The target is an ArnR1-like winged helix-turn-helix domain-containing protein from Methanosarcinales.

Target sequence: MGNMRRGKLEIIVDILNVVRKSDATKTAIVYNANLNFNRANQYLIMMMCIGLVEKDINKYSITDLGSEYLHKINDVNMMFSLENNSF

Starting minibinder sequence: SLEEIEKEIEKELKKLAKLKPGSKEFKKQIEKIEKLLFKKFKLEKREKGGPISASEADREYEKALGSLIIMAASFGPRETADAVVDEAMKIIEQ

Predicted complex (target, then binder):
């Protein structure tokens, strides 16, 4: 009986997709990325620190680096899907 | 040289994938790769000529963590990538 939760990289992608579509409050990120307040705060602090998102007053927006990161992660996931489908 | 550092980073990433997530050895390996990524940055900056400020160096260490997450995502075990994200959060929360 395993724990069927999202991977942590997938959580980063979900947050990036939320803020890519429109600037978002922490509350909107919690709802749309299916997180709780504590987890959203942990991820947003880390993501701001490494430069994927930026905060203006109470809204988070994606940076150019965040957009590149999202693109690279999607390419990696595409490669995994191709390899797994071969087995 | 940059080529030598890039090869060393690849070797150390392969070692990371074999270590137990959350172990002392795993944490030390992340720190080692982080330092290699920063050494690579310094060589790239030196070839283009320019000083590195203290705040610029701090930002490049943080970017190295982001680069490490991407590179770990390229390896087979998703467990390793998740562990790298966990260690990055711990480092940043300090």
């Amino acid at each position: 009986m395993g724990n069927m939760r999202r991977g942590k990289l997938e959580i980063i992608v979900d947050i990036l997709n939320v803020v890519r579509k429109s600037d978002a409050t922490k509350t909107a990120i919690v709802y749309n990325a299916n997180l709780n307040f504590n987890r959203a705060n942990q991820y947003l602090i880390m993501m701001m620190c490494i430069g994927l998102v930026e905060k203006d007053i109470n809204k988070y927006s994606i940076t150019d680096l965040g957009s590149e990161y999202l693109h690279k992660i999607n390419d990696v996931n595409m490669m995994f899907s191709l390899e797994n489908n071969s087995f | 040289s940059l080529e030598e550092i890039e090869k060393e980073i690849e070797k150390e990433l392969k070692k990371l994938a074999k270590l137990k997530p959350g172990s002392k050895e795993f944490k030390k390996q992340i720190e080692k790769i982080e330092k290699l990524l920063f050494k690579k940055f310094k060589l790239e900056k030196r070839e283009k000529g320019g000083p590195i400020s203290a705040s610029e160096a701090d930002r490049e260490y943080e970017k190295a963590l982001g680069s490490l997450i991407i590179m770990a995502a390229s390896f087979g075990p998703r467990e390793t990538a998740d562990a790298v994200v966990d260690e990055a959060m711990k480092i940043i929360e300090q």

All structures and outcomes here are computed predictions, with no experimental check.

What does L65->A + S74->D + F75->Y, all in the binder's third helix, do to the starting design?

The variant is expected to be a weaker binder. The original side chains sit at the fringe of the interface: binder L65 grazes target I50, binder S74 grazes target V76 and F80, and binder F75 just reaches target F80. After the edits, the binder cannot be placed reliably. Trimming a leucine and putting a charge beside nonpolar residues are both plausible costs, but their effects cannot be separated. The starting design remains the current lead.

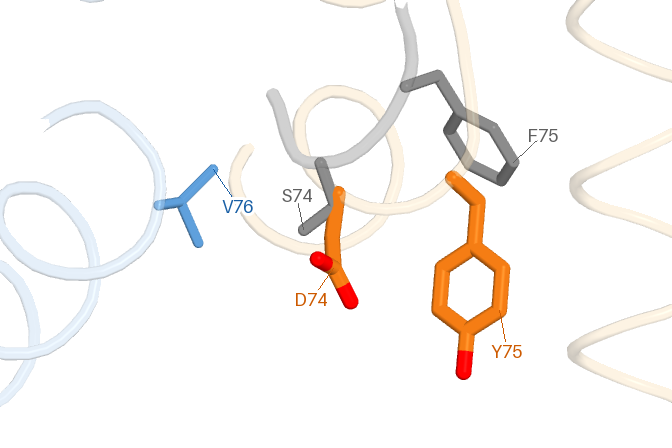
Binder edits S74->D and F75->Y are shown with target V76, with old side chains in gray, new ones in orange and target residues in blue. Each close-up shows one of several predicted models, with close polar atoms joined by dashes; only those that persist from model to model count as bonds in the text.

How does the binder respond to A73->K, which puts a long, charged side chain on helix 3?

This edit is predicted to be deleterious and is dropped. Binder A73 lightly touches target L9, V76 and F80, whereas the lysine variant has no dependable bound arrangement. All three neighbours are hydrophobic, so they probably offer little compensation for drawing a charged group out of water.

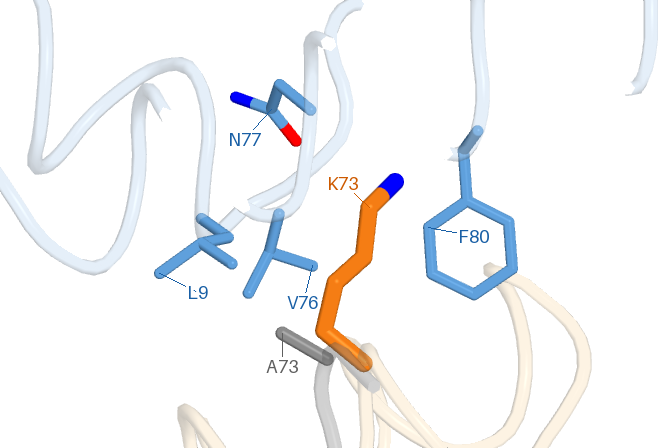
Binder edit A73->K is shown with target L9, V76, N77 and F80.

What follows from D86->F in the binder's fourth helix?

The modelled interaction gets weaker. Binder D86 lies against target K8 and forms a salt bridge with it. Phenylalanine cannot pair with the lysine's charge in that way, and losing the bridge is a likely reason why the variant's position on the target becomes uncertain. The aspartate stays.

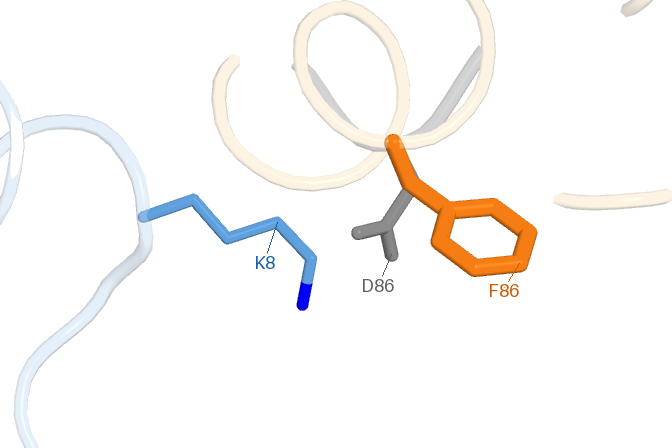
Binder edit D86->F appears beside target K8.

Does E62->M, on helix 3, help or hurt?

It is predicted to be beneficial, and the variant becomes the current lead. Binder E62 rests against target C49, while methionine makes light contact with both C49 and I50 of the target. A flexible, uncharged side chain plausibly suits this nonpolar patch better than a carboxylate does.

Elsewhere the changes are mixed. Binder M89 gains contact with target Q42, but binder G66 loses its backbone hydrogen bond to target Y69 and binder V85 loses its packing against target I12. The contacts alone therefore do not fully explain the gain.

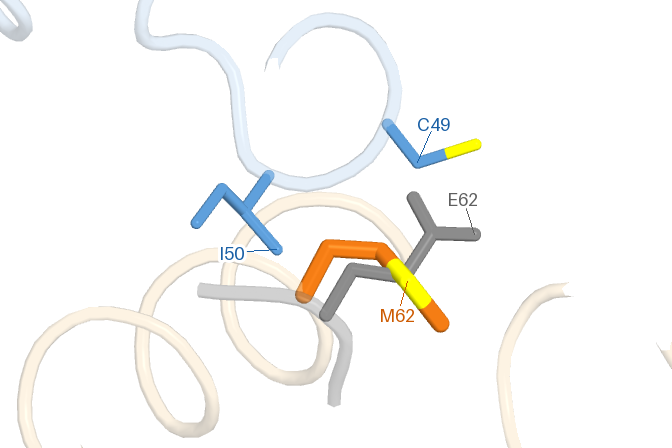
Binder edit E62->M is drawn with target C49 and I50.

What happens when S67->D + S74->T + M89->F alters helices 3 and 4 together?

The modelled interaction gets much stronger, and all three edits pass into the current lead. Binder S67 makes hydrogen bonds to target Y69, whereas aspartate there forms a salt bridge with target K72. Binder T74 skims target V76, without the serine's faint contact with target F80. Binder F89 meets the same target residues as the methionine, Q42, Y43 and M46, but presents a broader, more rigid surface.

In addition, binder G66 recovers its backbone hydrogen bond to target Y69, binder R78 settles against target F80, and binder K63 comes near the like charge of target K72. The salt bridge and the aromatic ring are both reasonable sources of the gain, though no edit can be credited alone.

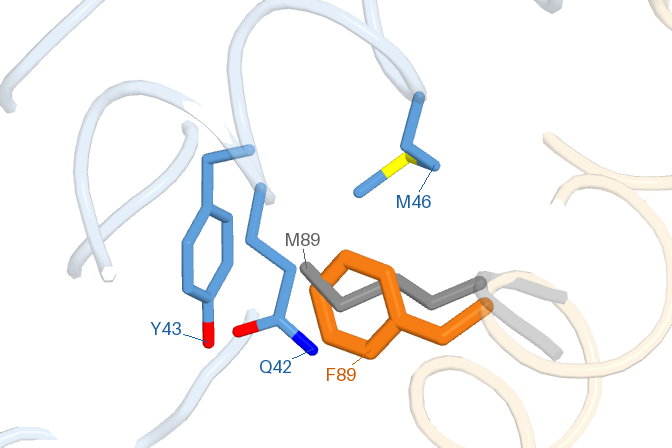
Binder edit M89->F is shown with target Q42, Y43 and M46.

How does K63->R, an exchange of one basic residue for another on helix 3, fare?

The result is expected to be a weaker binder, so the lysine is kept. Binder K63 leans on target L65 and lies close to the positive charge of target K72. Arginine keeps the first contact and no longer makes that close approach of like charges. This would seem helpful, so the contacts leave the loss unexplained.

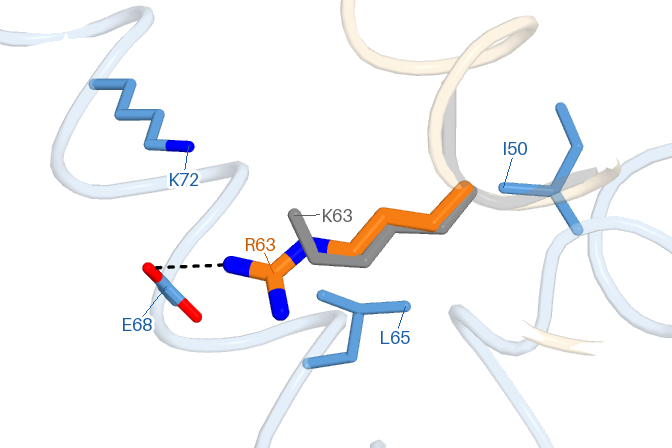
Binder edit K63->R appears with target I50, L65, E68 and K72.

What is the effect of K63->W + I69->L + D82->W?

The combination is predicted to be strongly deleterious and is discarded. In the current lead, binder K63 contacts target L65 and binder I69 contacts target L9. Binder D82, on helix 4, fits against target G7 and K8 and hydrogen bonds to the backbone of that lysine. The variant has no reliable placement. Tryptophan at binder position 82 removes the carboxylate and adds bulk near the target's main chain, which could be costly, but the other edits may contribute too.

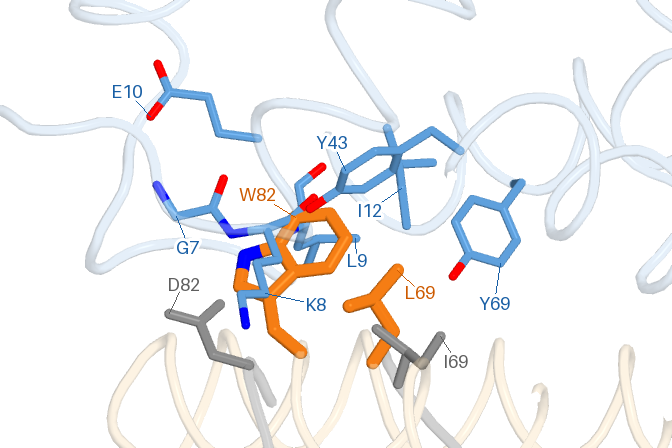
Binder edits D82->W and I69->L are laid onto the earlier design's pose, with target G7, K8, L9, E10, I12, Y43 and Y69.

What comes of A73->W, which replaces a methyl group on helix 3 with the largest side chain?

The edit is predicted to be neutral. Binder A73 only brushes target L9, while tryptophan lies against target L9, V76 and F80 and hydrogen bonds to target N77. Meanwhile, binder R78 loses its contact with target F80, which may offset part of the gain. A larger contact surface need not improve the prediction, and the current lead keeps its alanine.

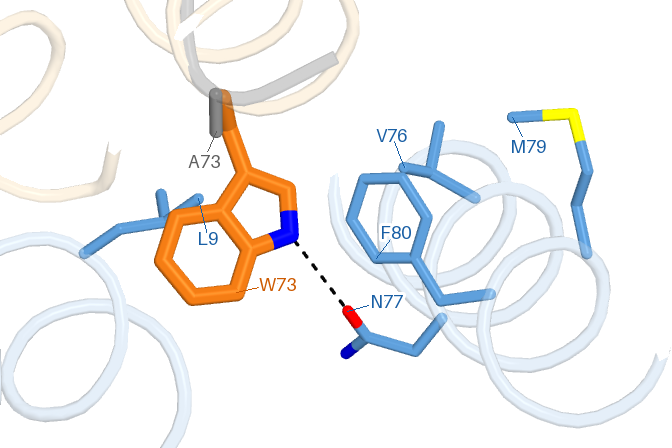
Binder edit A73->W is drawn with target L9, V76, N77, M79 and F80.

How does I70->V + T74->H + F89->T compare with the current lead?

It is expected to be a much weaker binder and is not carried forward. Binder I70 sits against target Y69, K72 and I73, binder T74 grazes target V76, and binder F89 covers target Q42, Y43 and M46. No trustworthy complex emerges after the edits. Valine and threonine shrink two well-packed side chains, while histidine enlarges a peripheral one. Lost packing is a sensible guess at the cause, although each edit's share is unknown.

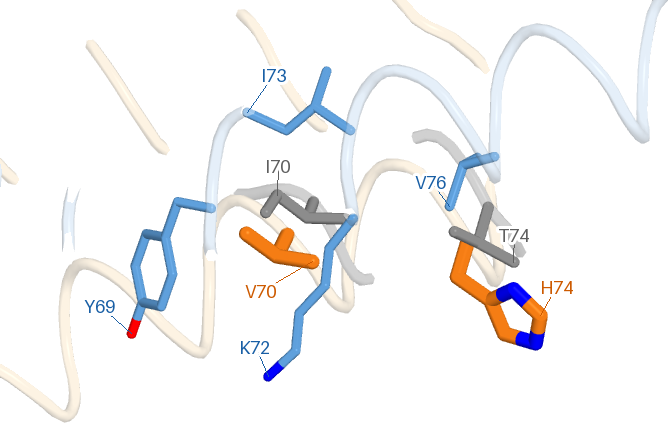
Binder edits I70->V and T74->H are shown with target Y69, K72, I73 and V76.

Where does G66->E + A73->V + D82->E take the design?

The modelled interaction gets far weaker, and the current lead stands. Beforehand, binder G66 makes a backbone hydrogen bond to target Y69, binder A73 just reaches target L9, and binder D82 nestles against target G7 and K8, bonding to the latter's backbone. Afterwards, the binding geometry is uncertain. Every edit adds bulk, so crowding is possible, particularly where the glycine or the short aspartate lets the chains approach closely.

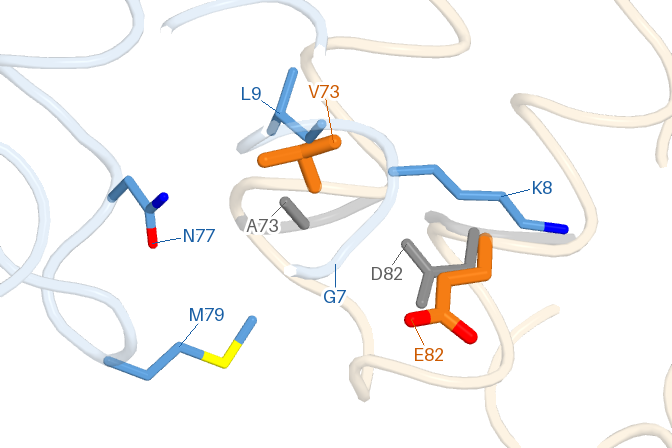
Binder edits D82->E and A73->V are overlaid on the earlier design's pose, with target G7, K8, L9, N77 and M79.

What does a tyrosine do on helix 3, introduced as A73->Y?

It is predicted to be deleterious, so alanine stays. Binder Y73 presses more fully on target L9 than alanine does, but lacks tryptophan's additional contacts. Binder R78 again loses target F80, and binder K63 is no longer close to target K72. Size alone cannot explain the result, since tryptophan is tolerated. Tyrosine may incur a similar cost with less in return.

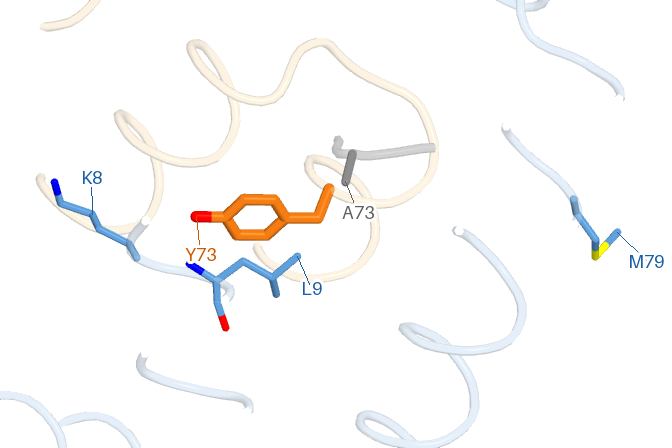
Binder edit A73->Y appears with target K8, L9 and M79.

What does the same residue do one helical turn earlier, as I70->Y?

This variant is expected to be a stronger binder and becomes the current lead. Binder Y70 keeps the isoleucine's packing against target Y69, K72 and I73 and adds a hydrogen bond to target K72. A ring with a polar tip seems well matched to a patch that combines nonpolar surface with a lysine. The gain comes even though binder D67 loses its salt bridge to target K72 and binder R78 loses contact with target F80, suggesting that neither interaction is indispensable.

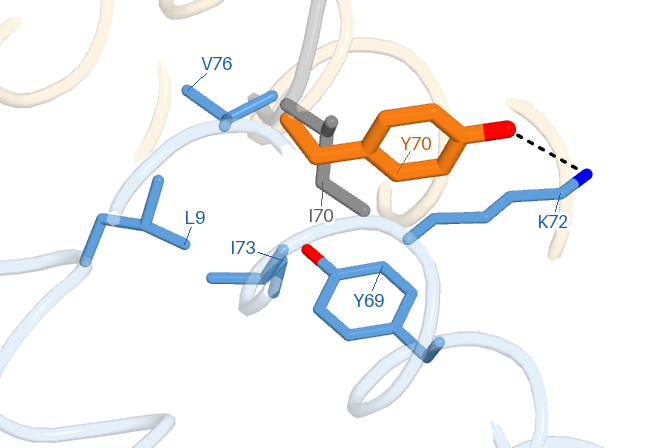
Binder edit I70->Y is drawn with target L9, Y69, K72, I73 and V76.

How does R78->Y, on helix 4, affect the complex?

The modelled interaction gets much weaker, and the arginine is retained. Binder R78 lies against G7 in a target loop, whereas tyrosine finds no consistent partner on the target. Arginine's length and flexibility may let it follow the loop where a rigid ring cannot, though the loss of charge could also matter.

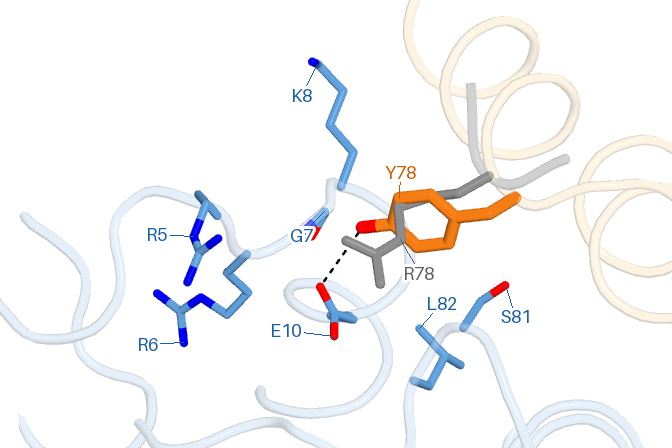
Binder edit R78->Y is shown with target R5, R6, G7, K8, E10, S81 and L82.

What results from D82->I, one turn further along helix 4?

The edit is predicted to be highly deleterious and is rejected. Binder D82 rests on target K8 and hydrogen bonds to its backbone, but with isoleucine the binder has no well-defined place on the target. A branched hydrocarbon cannot accept that bond. Together with the variants carrying tryptophan or glutamate here, which also include other edits, this suggests that the site favors a short hydrogen bond acceptor.

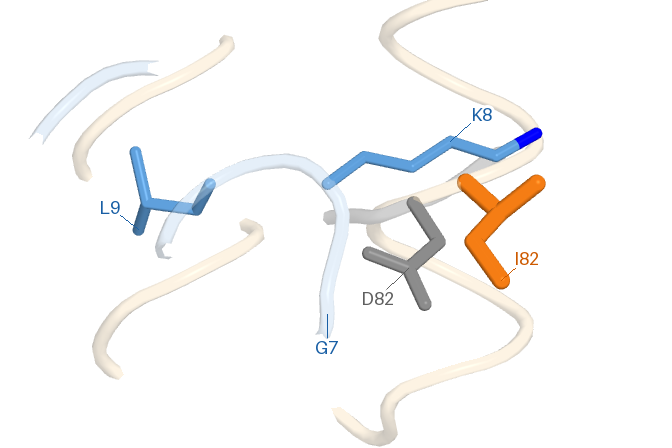
Binder edit D82->I is laid onto the earlier design's pose, with target G7, K8 and L9.

What difference does one extra methylene group make in D86->E?

A much weaker binder is expected, so the current lead is unchanged. Binder D86 has both close packing and a salt bridge with target K8, whereas glutamate merely grazes that lysine. Binder D67 gains hydrogen bonds to target Y69 and binder V85 regains target I12, but these do not make up the difference. Since phenylalanine also does poorly here, the position appears to need a negative charge held at just the aspartate's reach.

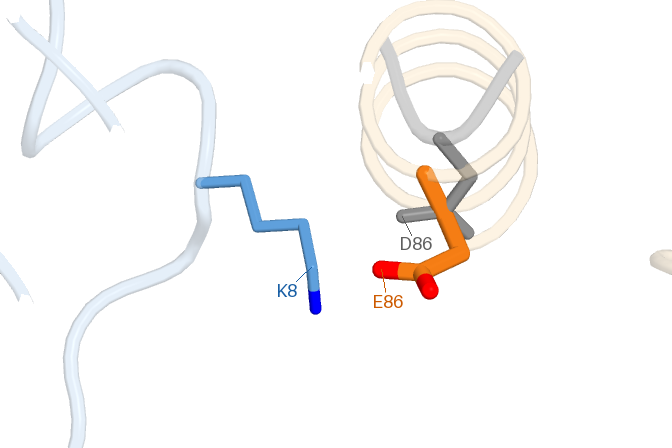
Binder edit D86->E appears beside target K8.

What happens with K45->Q + D67->S + F89->M, which alters helix 2 and restores two starting residues?

The modelled interaction gets weaker, and none of the edits is kept. Binder position 45 has no lasting contact with the target as either residue, and binder position 67 only skims target Y69 either way. Binder M89 meets target Q42, Y43 and M46, just as phenylalanine does. These unchanged partners do not explain the loss. A better fit of the ring is possible, but this variant does not isolate it.

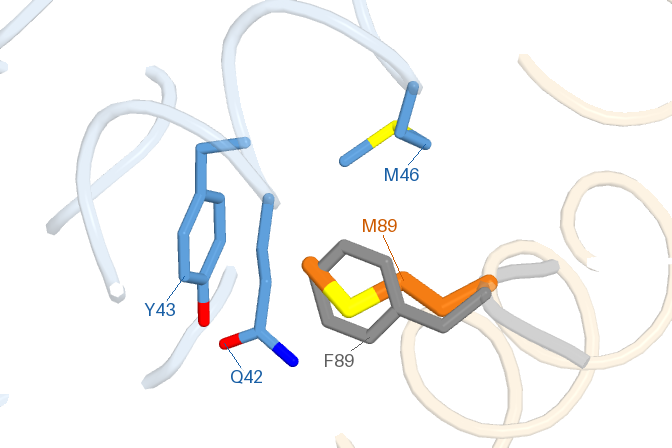
Binder edit F89->M is drawn with target Q42, Y43 and M46.

How does F89->N, on helix 4, turn out?

It is predicted to be severely deleterious, and phenylalanine stays. Binder F89 spans target Q42, Y43 and M46, while the asparagine variant cannot be positioned with any certainty. A small polar amide is probably a poor cover for the target's tyrosine and methionine. That reading also fits the combined variants, in which threonine here accompanies a large loss and the bigger, nonpolar methionine a milder one.

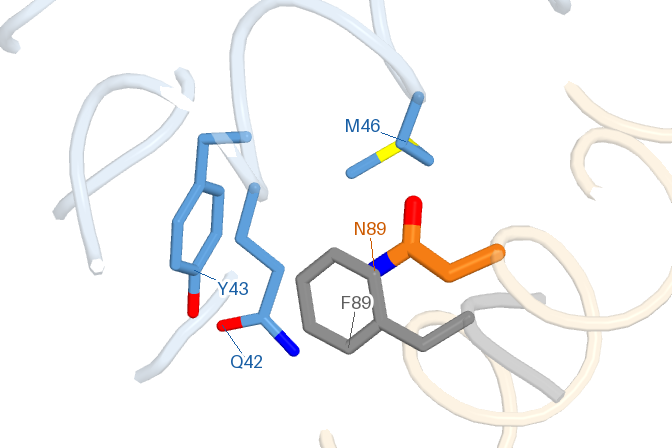
Binder edit F89->N is overlaid on the earlier design's pose, with target Q42, Y43 and M46.

The best design overall carries E62->M + S67->D + I70->Y + S74->T + M89->F. It is expected to be a much stronger binder than the starting design, and its interface is predicted with confidence.

Final sequence: SLEEIEKEIEKELKKLAKLKPGSKEFKKQIEKIEKLLFKKFKLEKREKGGPISASEADREYMKALGDLIYMAATFGPRETADAVVDEAFKIIEQ

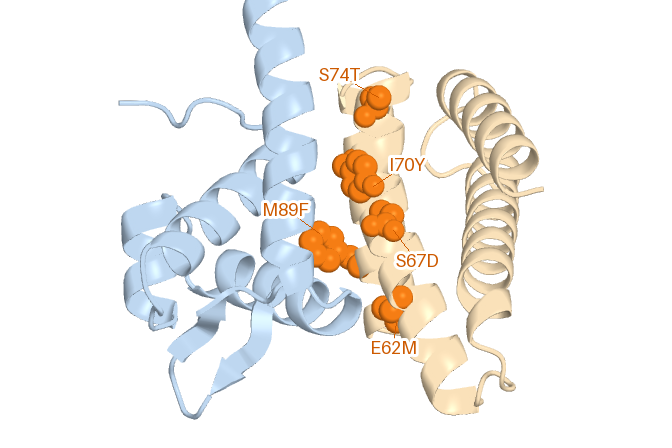
The whole final complex is shown with the target in pale blue, the binder in pale orange and the side chains that differ from the start as orange spheres.

The predictions favor a binder that meets this target with helices 3 and 4. On helix 3, they prefer methionine to glutamate at position 62, against target C49 and I50. They also favor tyrosine at 70, which lies on target Y69, K72 and I73 and hydrogen bonds to the lysine. In support, binder K63 contacts target L65, binder G66 makes a backbone hydrogen bond to target Y69, and binder I69 meets target I12.

On helix 4, the predictions favor arginine at 78 against target G7 and two aspartates around target K8, with binder D82 bonding to its backbone and binder D86 pairing with its charge. Binder V85 adds packing on the same lysine. Position 89 does best with a large hydrophobic side chain, phenylalanine among those tried, over target Q42, Y43 and M46, while binder I92 extends the contact across target M46 and C49.

The predictions disfavor replacing either of those aspartates, even with glutamate, as well as a small polar residue at binder position 89, tyrosine at 78 or arginine at 63. Enlarging binder A73 is at best neutral. Overall, they favor nonpolar and aromatic side chains on the target's hydrophobic helical patches, with short, precisely placed acidic ones around target K8.